# Designing a minibinder for a Staphylococcus MerR family transcriptional regulator

Target sequence: MEQFETSDSAVDLKDIDFAWDQLITDEDELVEAGYPQDLLEKWIKDGVIQPFSPRGNKRHFYSKDVFVATVHHVLQT

Starting binder: SKFAKKFKRFVSKAKSKRGQRLVQELFEILQEVVREKGSEELVNLLIALLNFLIFVIKNVDEEEGEEIVEEIIEELKEKREKQ

Structure prediction before any mutation:
Amino acid sequence: MEQFETSDSAVDLKDIDFAWDQLITDEDELVEAGYPQDLLEKWIKDGVIQPFSPRGNKRHFYSKDVFVATVHHVLQT
Amino acid sequence: SKFAKKFKRFVSKAKSKRGQRLVQELFEILQEVVREKGSEELVNLLIALLNFLIFVIKNVDEEEGEEIVEEIIEELKEKREKQ
């Protein structure tokens, strides 16, 4: 019984999904990582990623959306 | 290559056997993408992705980082299989 614990992910999966889905980044971090500014603008214009400004002065994005956009872009070209 | 060098730094952050296997699997998938479609511009974008992932993983504990990498691997597999 002790090797068959349900603790091996039921609650952890929910917590991990919440943390990953809620992770945000800002535009400065993406530019520092190496994302071209004009690519980010194109993705915003095309609706690929959705900017939001919780404090009204700097654009933020969900980190998962940026990753998915990157993968899509690379696979399509 | 720049991609291989940056990825090697990424691999060095994994401390567990599970983390190392997940990072190696990610490497194999991304290297295949680079080989099939790679241009210098796409390689630079993948380097930016790795820099971004390093930043994300540094801000969470190792177990959370492993789950993030696993989700990324599954997304990559799913997107590639739909083609």

Every structure and binding outcome here comes from computation rather than experiment.

## Helix 3 and its neighbors

Q: In the binder's helix 3, N51 touches target A33 and hydrogen-bonds to its backbone. Does N51D compromise recognition of the target?

A: Yes, predicted recognition is compromised. D51 still touches A33 but loses the bond, probably because aspartate cannot donate to a backbone carbonyl.

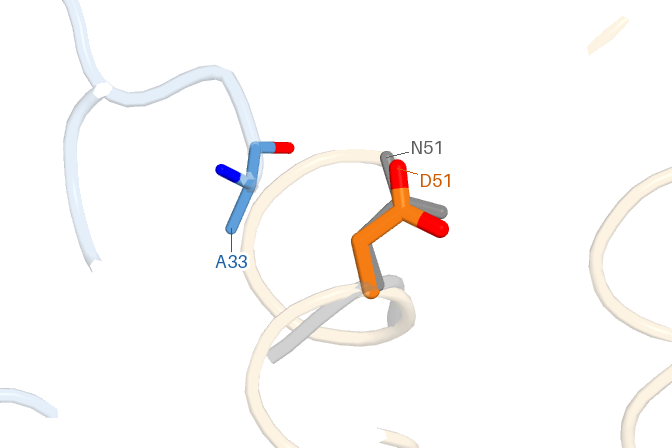
N51D beside target A33, with the old side chain gray, the new one orange and target residues blue. Here and below, any dashes link polar atoms that lie close in one sampled model; a bond that most other predictions lack is treated as absent in the text.

Q: Binder K37 (helix 2) rests on target L75 and hydrogen-bonds to its backbone, while E75 (helix 4) touches target F67. What happens to binding with K37M and E75D?

A: Predicted binding deteriorates sharply, leaving no reliable pose. Losing lysine's donor group or shortening the glutamate could each contribute.

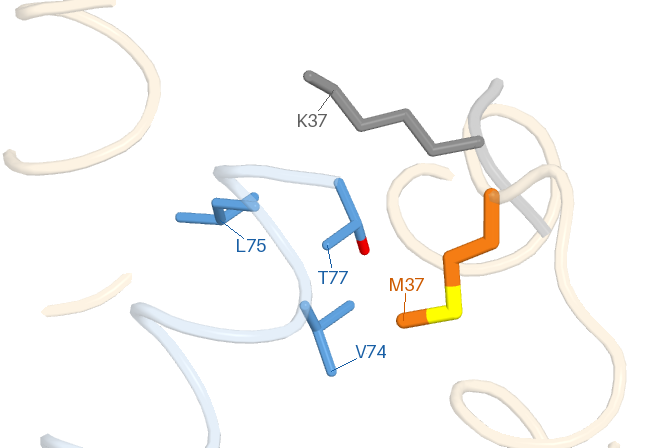
K37M overlaid on the earlier pose, near target V74, L75 and T77.

Q: Binder L49 contacts target F67 and T70, F52 meets target T25, L30, S63 and V66, and E71 hydrogen-bonds to target W20. Could L49V, F52I and E71D weaken the interaction?

A: Yes, the model weakens it greatly and finds no convincing placement. All three side chains shrink and may no longer reach their partners.

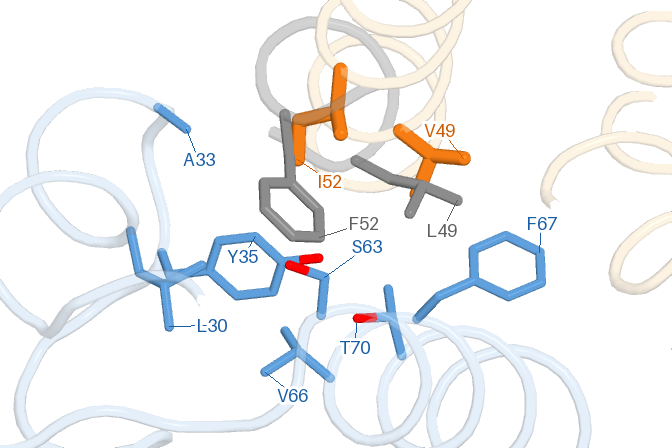
F52I and L49V overlaid on the earlier pose, with target L30, V66, F67 and T70.

Q: Binder L46 lies against target V74, and F52 sits by target L30 and V66. Can L46H with F52Y be regarded as beneficial?

A: No, the pair is predicted to be highly detrimental, and docking becomes uncertain. Both swaps bring polar groups to greasy contacts, a plausible shared cost.

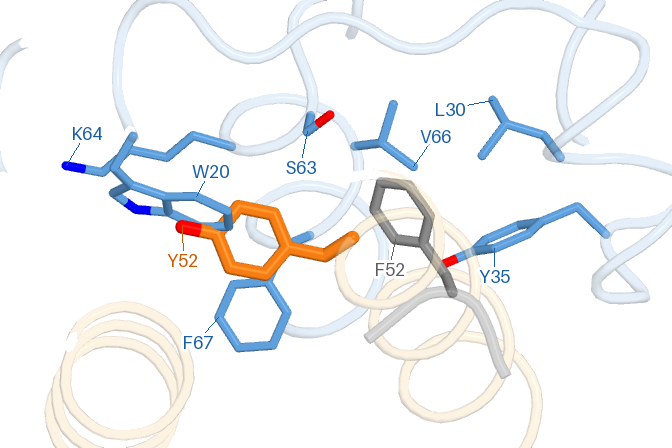
F52Y overlaid on the earlier pose, among target L30, Y35, S63, V66 and F67.

## Around the target's V74 and T77

Q: Binder L42, in helix 3, touches target V74 and T77. Choose one label for L42N: beneficial, detrimental or neutral.

A: Beneficial, by prediction, so this design becomes the running best. N42 keeps the V74 contact and hydrogen-bonds to T77, suggesting that an amide suits this partly polar spot.

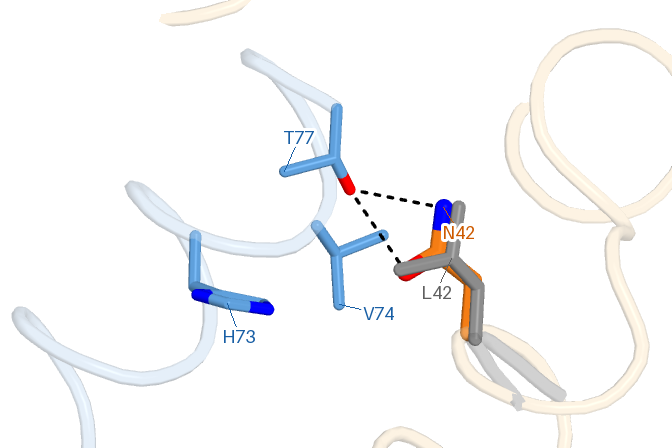
L42N beside target H73, V74 and T77.

Q: Binder K37 hydrogen-bonds to the backbone of target L75. Does K37M alone compromise recognition?

A: Yes, modelled recognition suffers. M37 settles against target V74 and T77, but that packing apparently cannot replace lysine's bond.

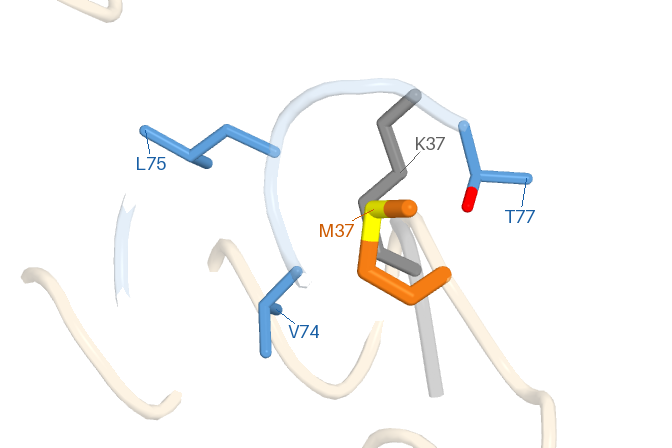
K37M beside target V74, L75 and T77.

## Along the target's G34 and Y35

Q: Binder N42 touches target V74 and bonds to T77, while A48 (helix 3) lies against target G34 and Y35. What happens to binding with N42M and A48I?

A: Computed binding falls steeply, with no dependable pose. Methionine cannot keep the amide's bond, and isoleucine may crowd the target's loop.

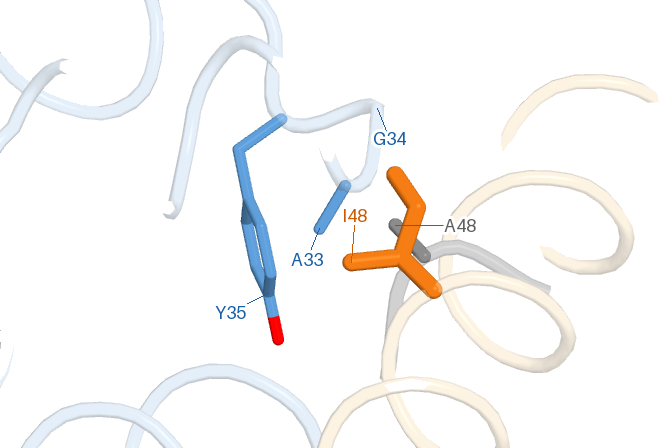
A48I overlaid on the earlier pose, against target A33, G34 and Y35.

Q: Binder L45 nestles among target Y35, L39, H73 and V74, F52 meets target L30 and V66, and I72 touches target F67. Could L45Y, F52I and I72V weaken the interaction?

A: Yes, severely in the prediction, which yields no trustworthy complex. Tyrosine may overfill the space around 45, while the smaller replacements may leave gaps.

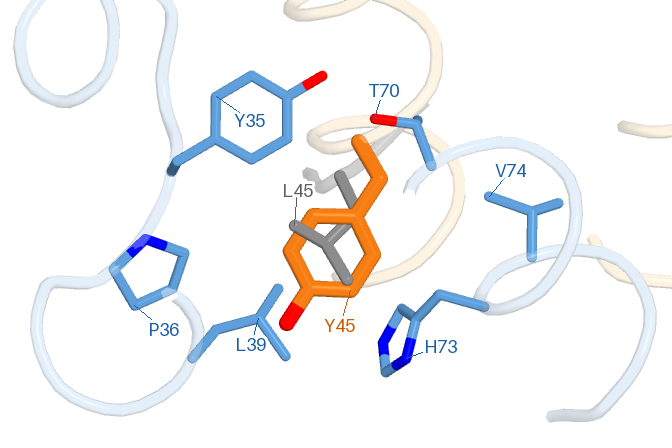
L45Y among target Y35, L39, H73 and V74.

Q: Binder L45 and L46 both touch target V74, and R80 (helix 4) touches target L75. Can L45N, L46Q and R80N be regarded as beneficial?

A: No, they are predicted to be very detrimental, leaving the pose unresolved. Replacing neighboring leucines with amides probably strips away hydrophobic packing, though R80N may contribute.

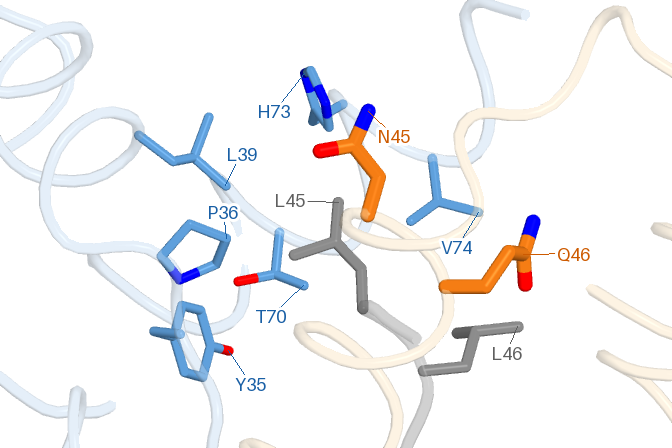
L45N and L46Q near target Y35, L39, H73 and V74.

Q: Binder A48 faces target G34 and Y35, and I72 rests on target F67. Choose one label for A48Y with I72E: beneficial, detrimental or neutral.

A: Strongly detrimental in the model, with no settled binding mode. Either a bulky ring against the loop or a charge against F67 could be responsible.

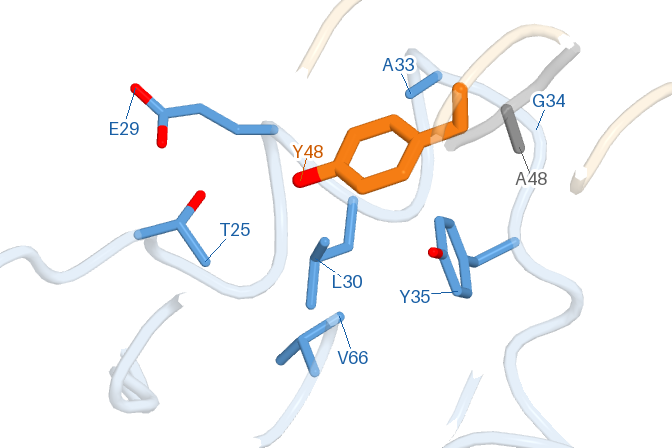
A48Y near target A33, G34 and Y35.

## Helix 4 and the target's W20 and F67

Q: Binder R80 leans on target L75. Does R80N alone compromise recognition?

A: Yes, predicted recognition declines. N80 makes no lasting contact, and binder K79 loses touch with target V71. Asparagine is probably too short to cover L75.

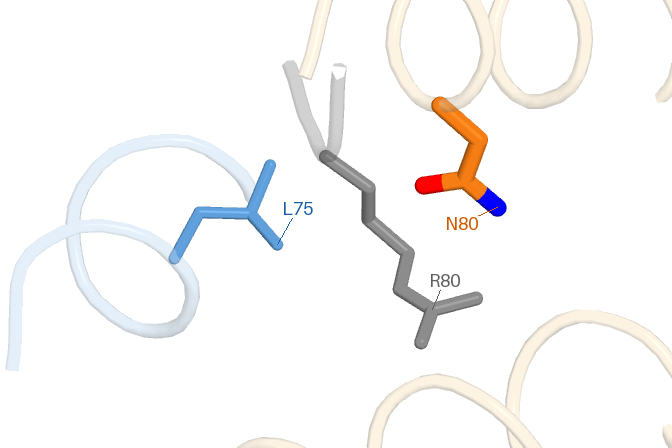
R80N beside target L75.

Q: Binder L45 sits by target Y35 and V74, E71 touches target W20 and pairs with target K64, and I72 meets target F67. What happens to binding with L45Y, E71I and I72Y?

A: Modelled binding deteriorates badly, and no clear pose emerges. Isoleucine cannot form the salt bridge, and either tyrosine may be too large.

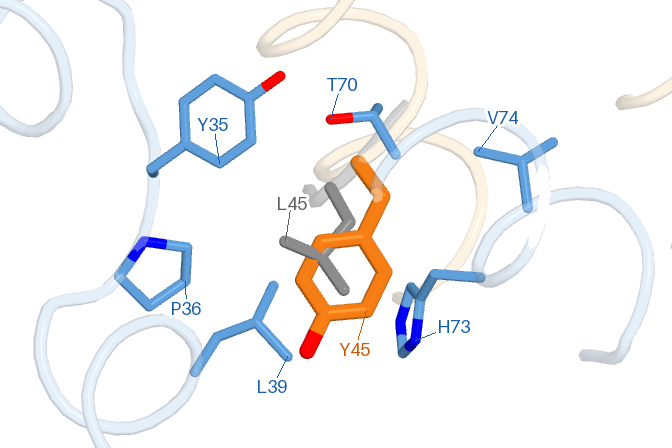
L45Y surrounded by target Y35, L39, H73 and V74.

Q: Binder E64 (helix 4) touches target A19, while N59 (helix 3) and E74 (helix 4) make no stable contact. Could N59Q, E64T and E74R weaken the interaction?

A: Unlikely; they are predicted to strengthen it, and this design becomes the running best. Q59 grazes target I24, T64 only brushes A19, and R74 remains uninvolved. These contacts don't explain the gain, though shedding negative charge may suit this acidic target.

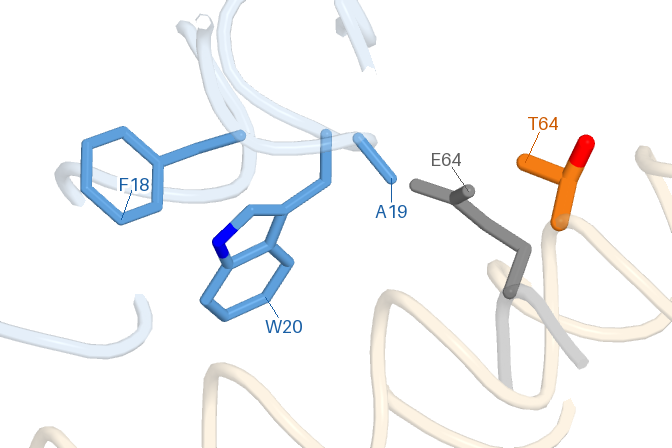
E64T near target F18, A19 and W20.

Q: In the binder's helix 3, I47 skims target A33 and L53 touches target W20. Can I47V with L53M be regarded as beneficial?

A: No, the pair is predicted to be inconsequential and is not kept. V47 still skims A33, M53 leaves W20, and binder N42 loses a hydrogen bond to the backbone of target V74. Binder T64 gains contact with target F18, perhaps compensating.

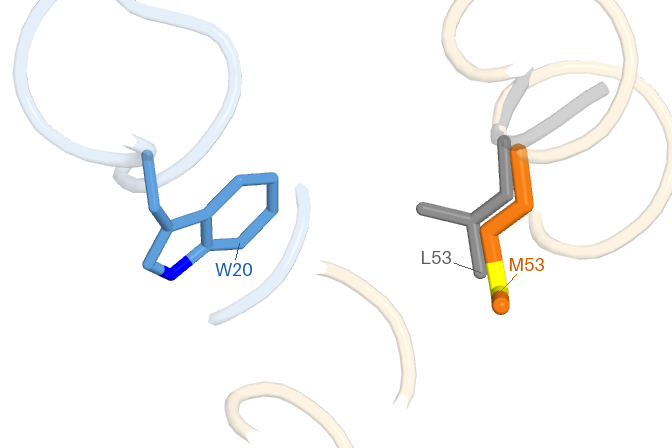
L53M near target W20.

Q: Binder I68, in helix 4, covers target A19 and W20. Choose one label for I68T: beneficial, detrimental or neutral.

A: Detrimental, as computed. T68 keeps W20 but loses A19, and binder N42 again loses its backbone bond. The smaller, more polar threonine probably covers this patch less well.

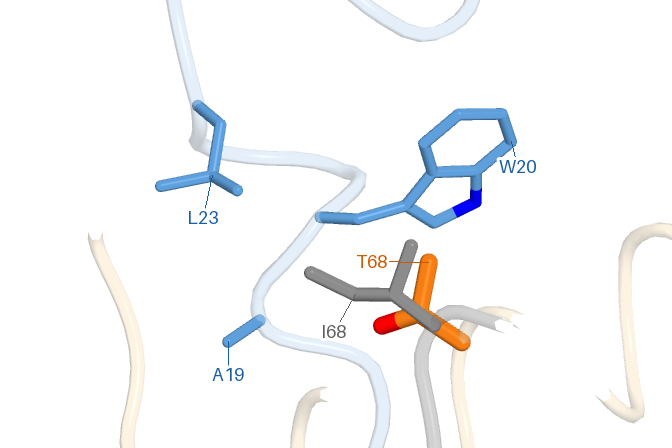
I68T beside target A19, W20 and L23.

## The helix 3 face and its flanks

Q: Binder F52 contacts target T25, L30, Y35, S63 and V66, and L76 (helix 4) touches target F67 and V71. Does F52L with L76F compromise recognition?

A: No, predicted recognition improves, giving a new running best. L52 meets target L30, Y35, V66 and F67, while F76 spans target V71 and L75. Binder L53 gains F67, and binder E75 shifts from F67 to target V68 and V71. The hydrophobic face may fit better, but neither swap can claim the credit alone.

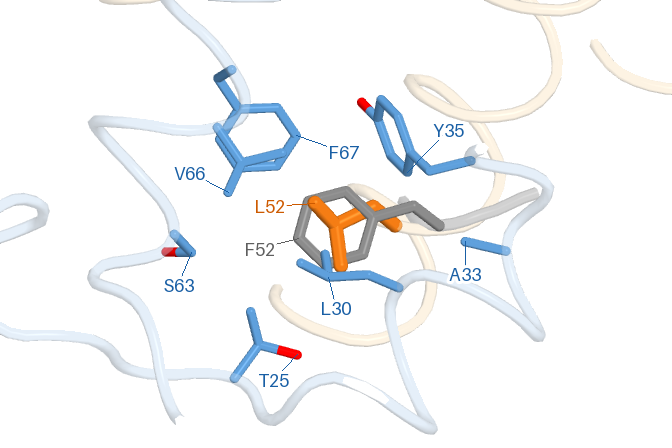
F52L among target L30, Y35, V66 and F67.

Q: Binder L46 touches target V74, A48 faces target G34 and Y35, and I72 meets target F67. What happens to binding with L46I, A48I and I72F?

A: Expected binding drops drastically, with no credible pose. All three remain hydrophobic, so shape is the likely problem. Every design that enlarges A48 fares this way, although none changes it alone.

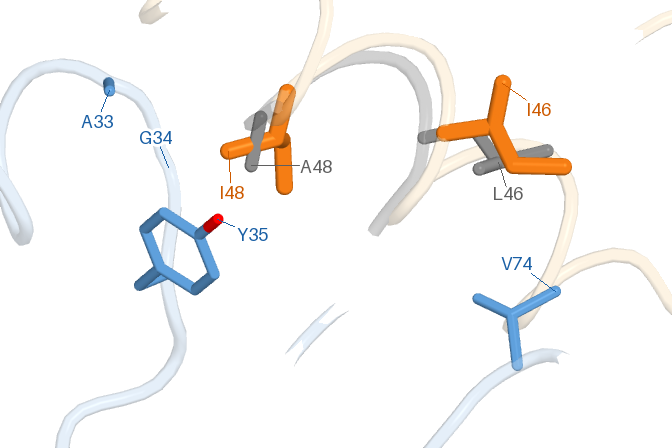
A48I and L46I overlaid on the earlier pose, near target G34, Y35 and V74.

Q: Binder K15 lies in a loop without steady target contact, N42 hydrogen-bonds to target V74 and T77, and F55 touches target E29. Could K15P, N42D and F55Y weaken the interaction?

A: Yes, the prediction weakens it. P15 makes no contact, Y55 adds a hydrogen bond to E29, and D42 touches V74 but loses its hydrogen bonds. That loss may outweigh the gain, though proline could also affect the fold.

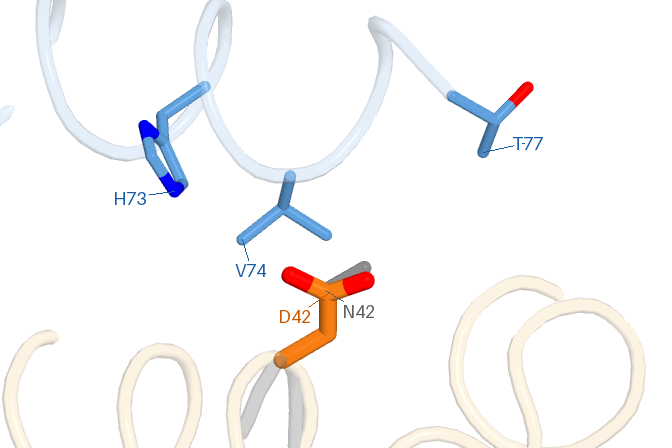
N42D beside target H73, V74 and T77.

## What the target wants

The best design carries L42N, F52L, N59Q, E64T, E74R and L76F, and is predicted to bind far better than the start.

Final binder: SKFAKKFKRFVSKAKSKRGQRLVQELFEILQEVVREKGSEENVNLLIALLNLLIFVIKQVDEETGEEIVEEIIREFKEKREKQ

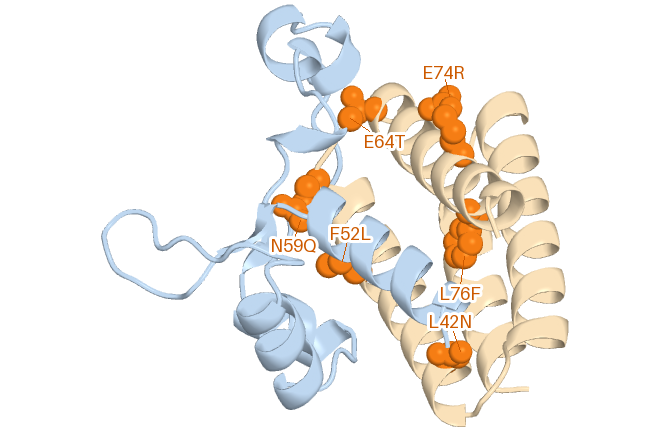
The final complex, with the target pale blue, the binder pale orange and side chains changed from the start as orange spheres.

The predictions favor a closely fitted hydrophobic face. Binder L45, L46, L49 and L52 cover the target's surface from L30 and Y35 to F67 and V74, with small A48 against its G34 loop. Binder I68, I72 and F76 extend that face over target W20, F67, V71 and L75.

At the edges, the predictions favor hydrogen-bond donors: binder K37 for the backbone of target L75, N42 for target V74 and T77, and N51 for the backbone of target A33. A long side chain at binder 80 also appears useful.

Single swaps argue against aspartate at binder 51, methionine at 37, threonine at 68 and asparagine at 80. Combined swaps suggest, less certainly, avoiding bulk at 45 and 48, polar groups at 45 and 46, aspartate at 42, isoleucine or tyrosine at 52, and replacement of I72.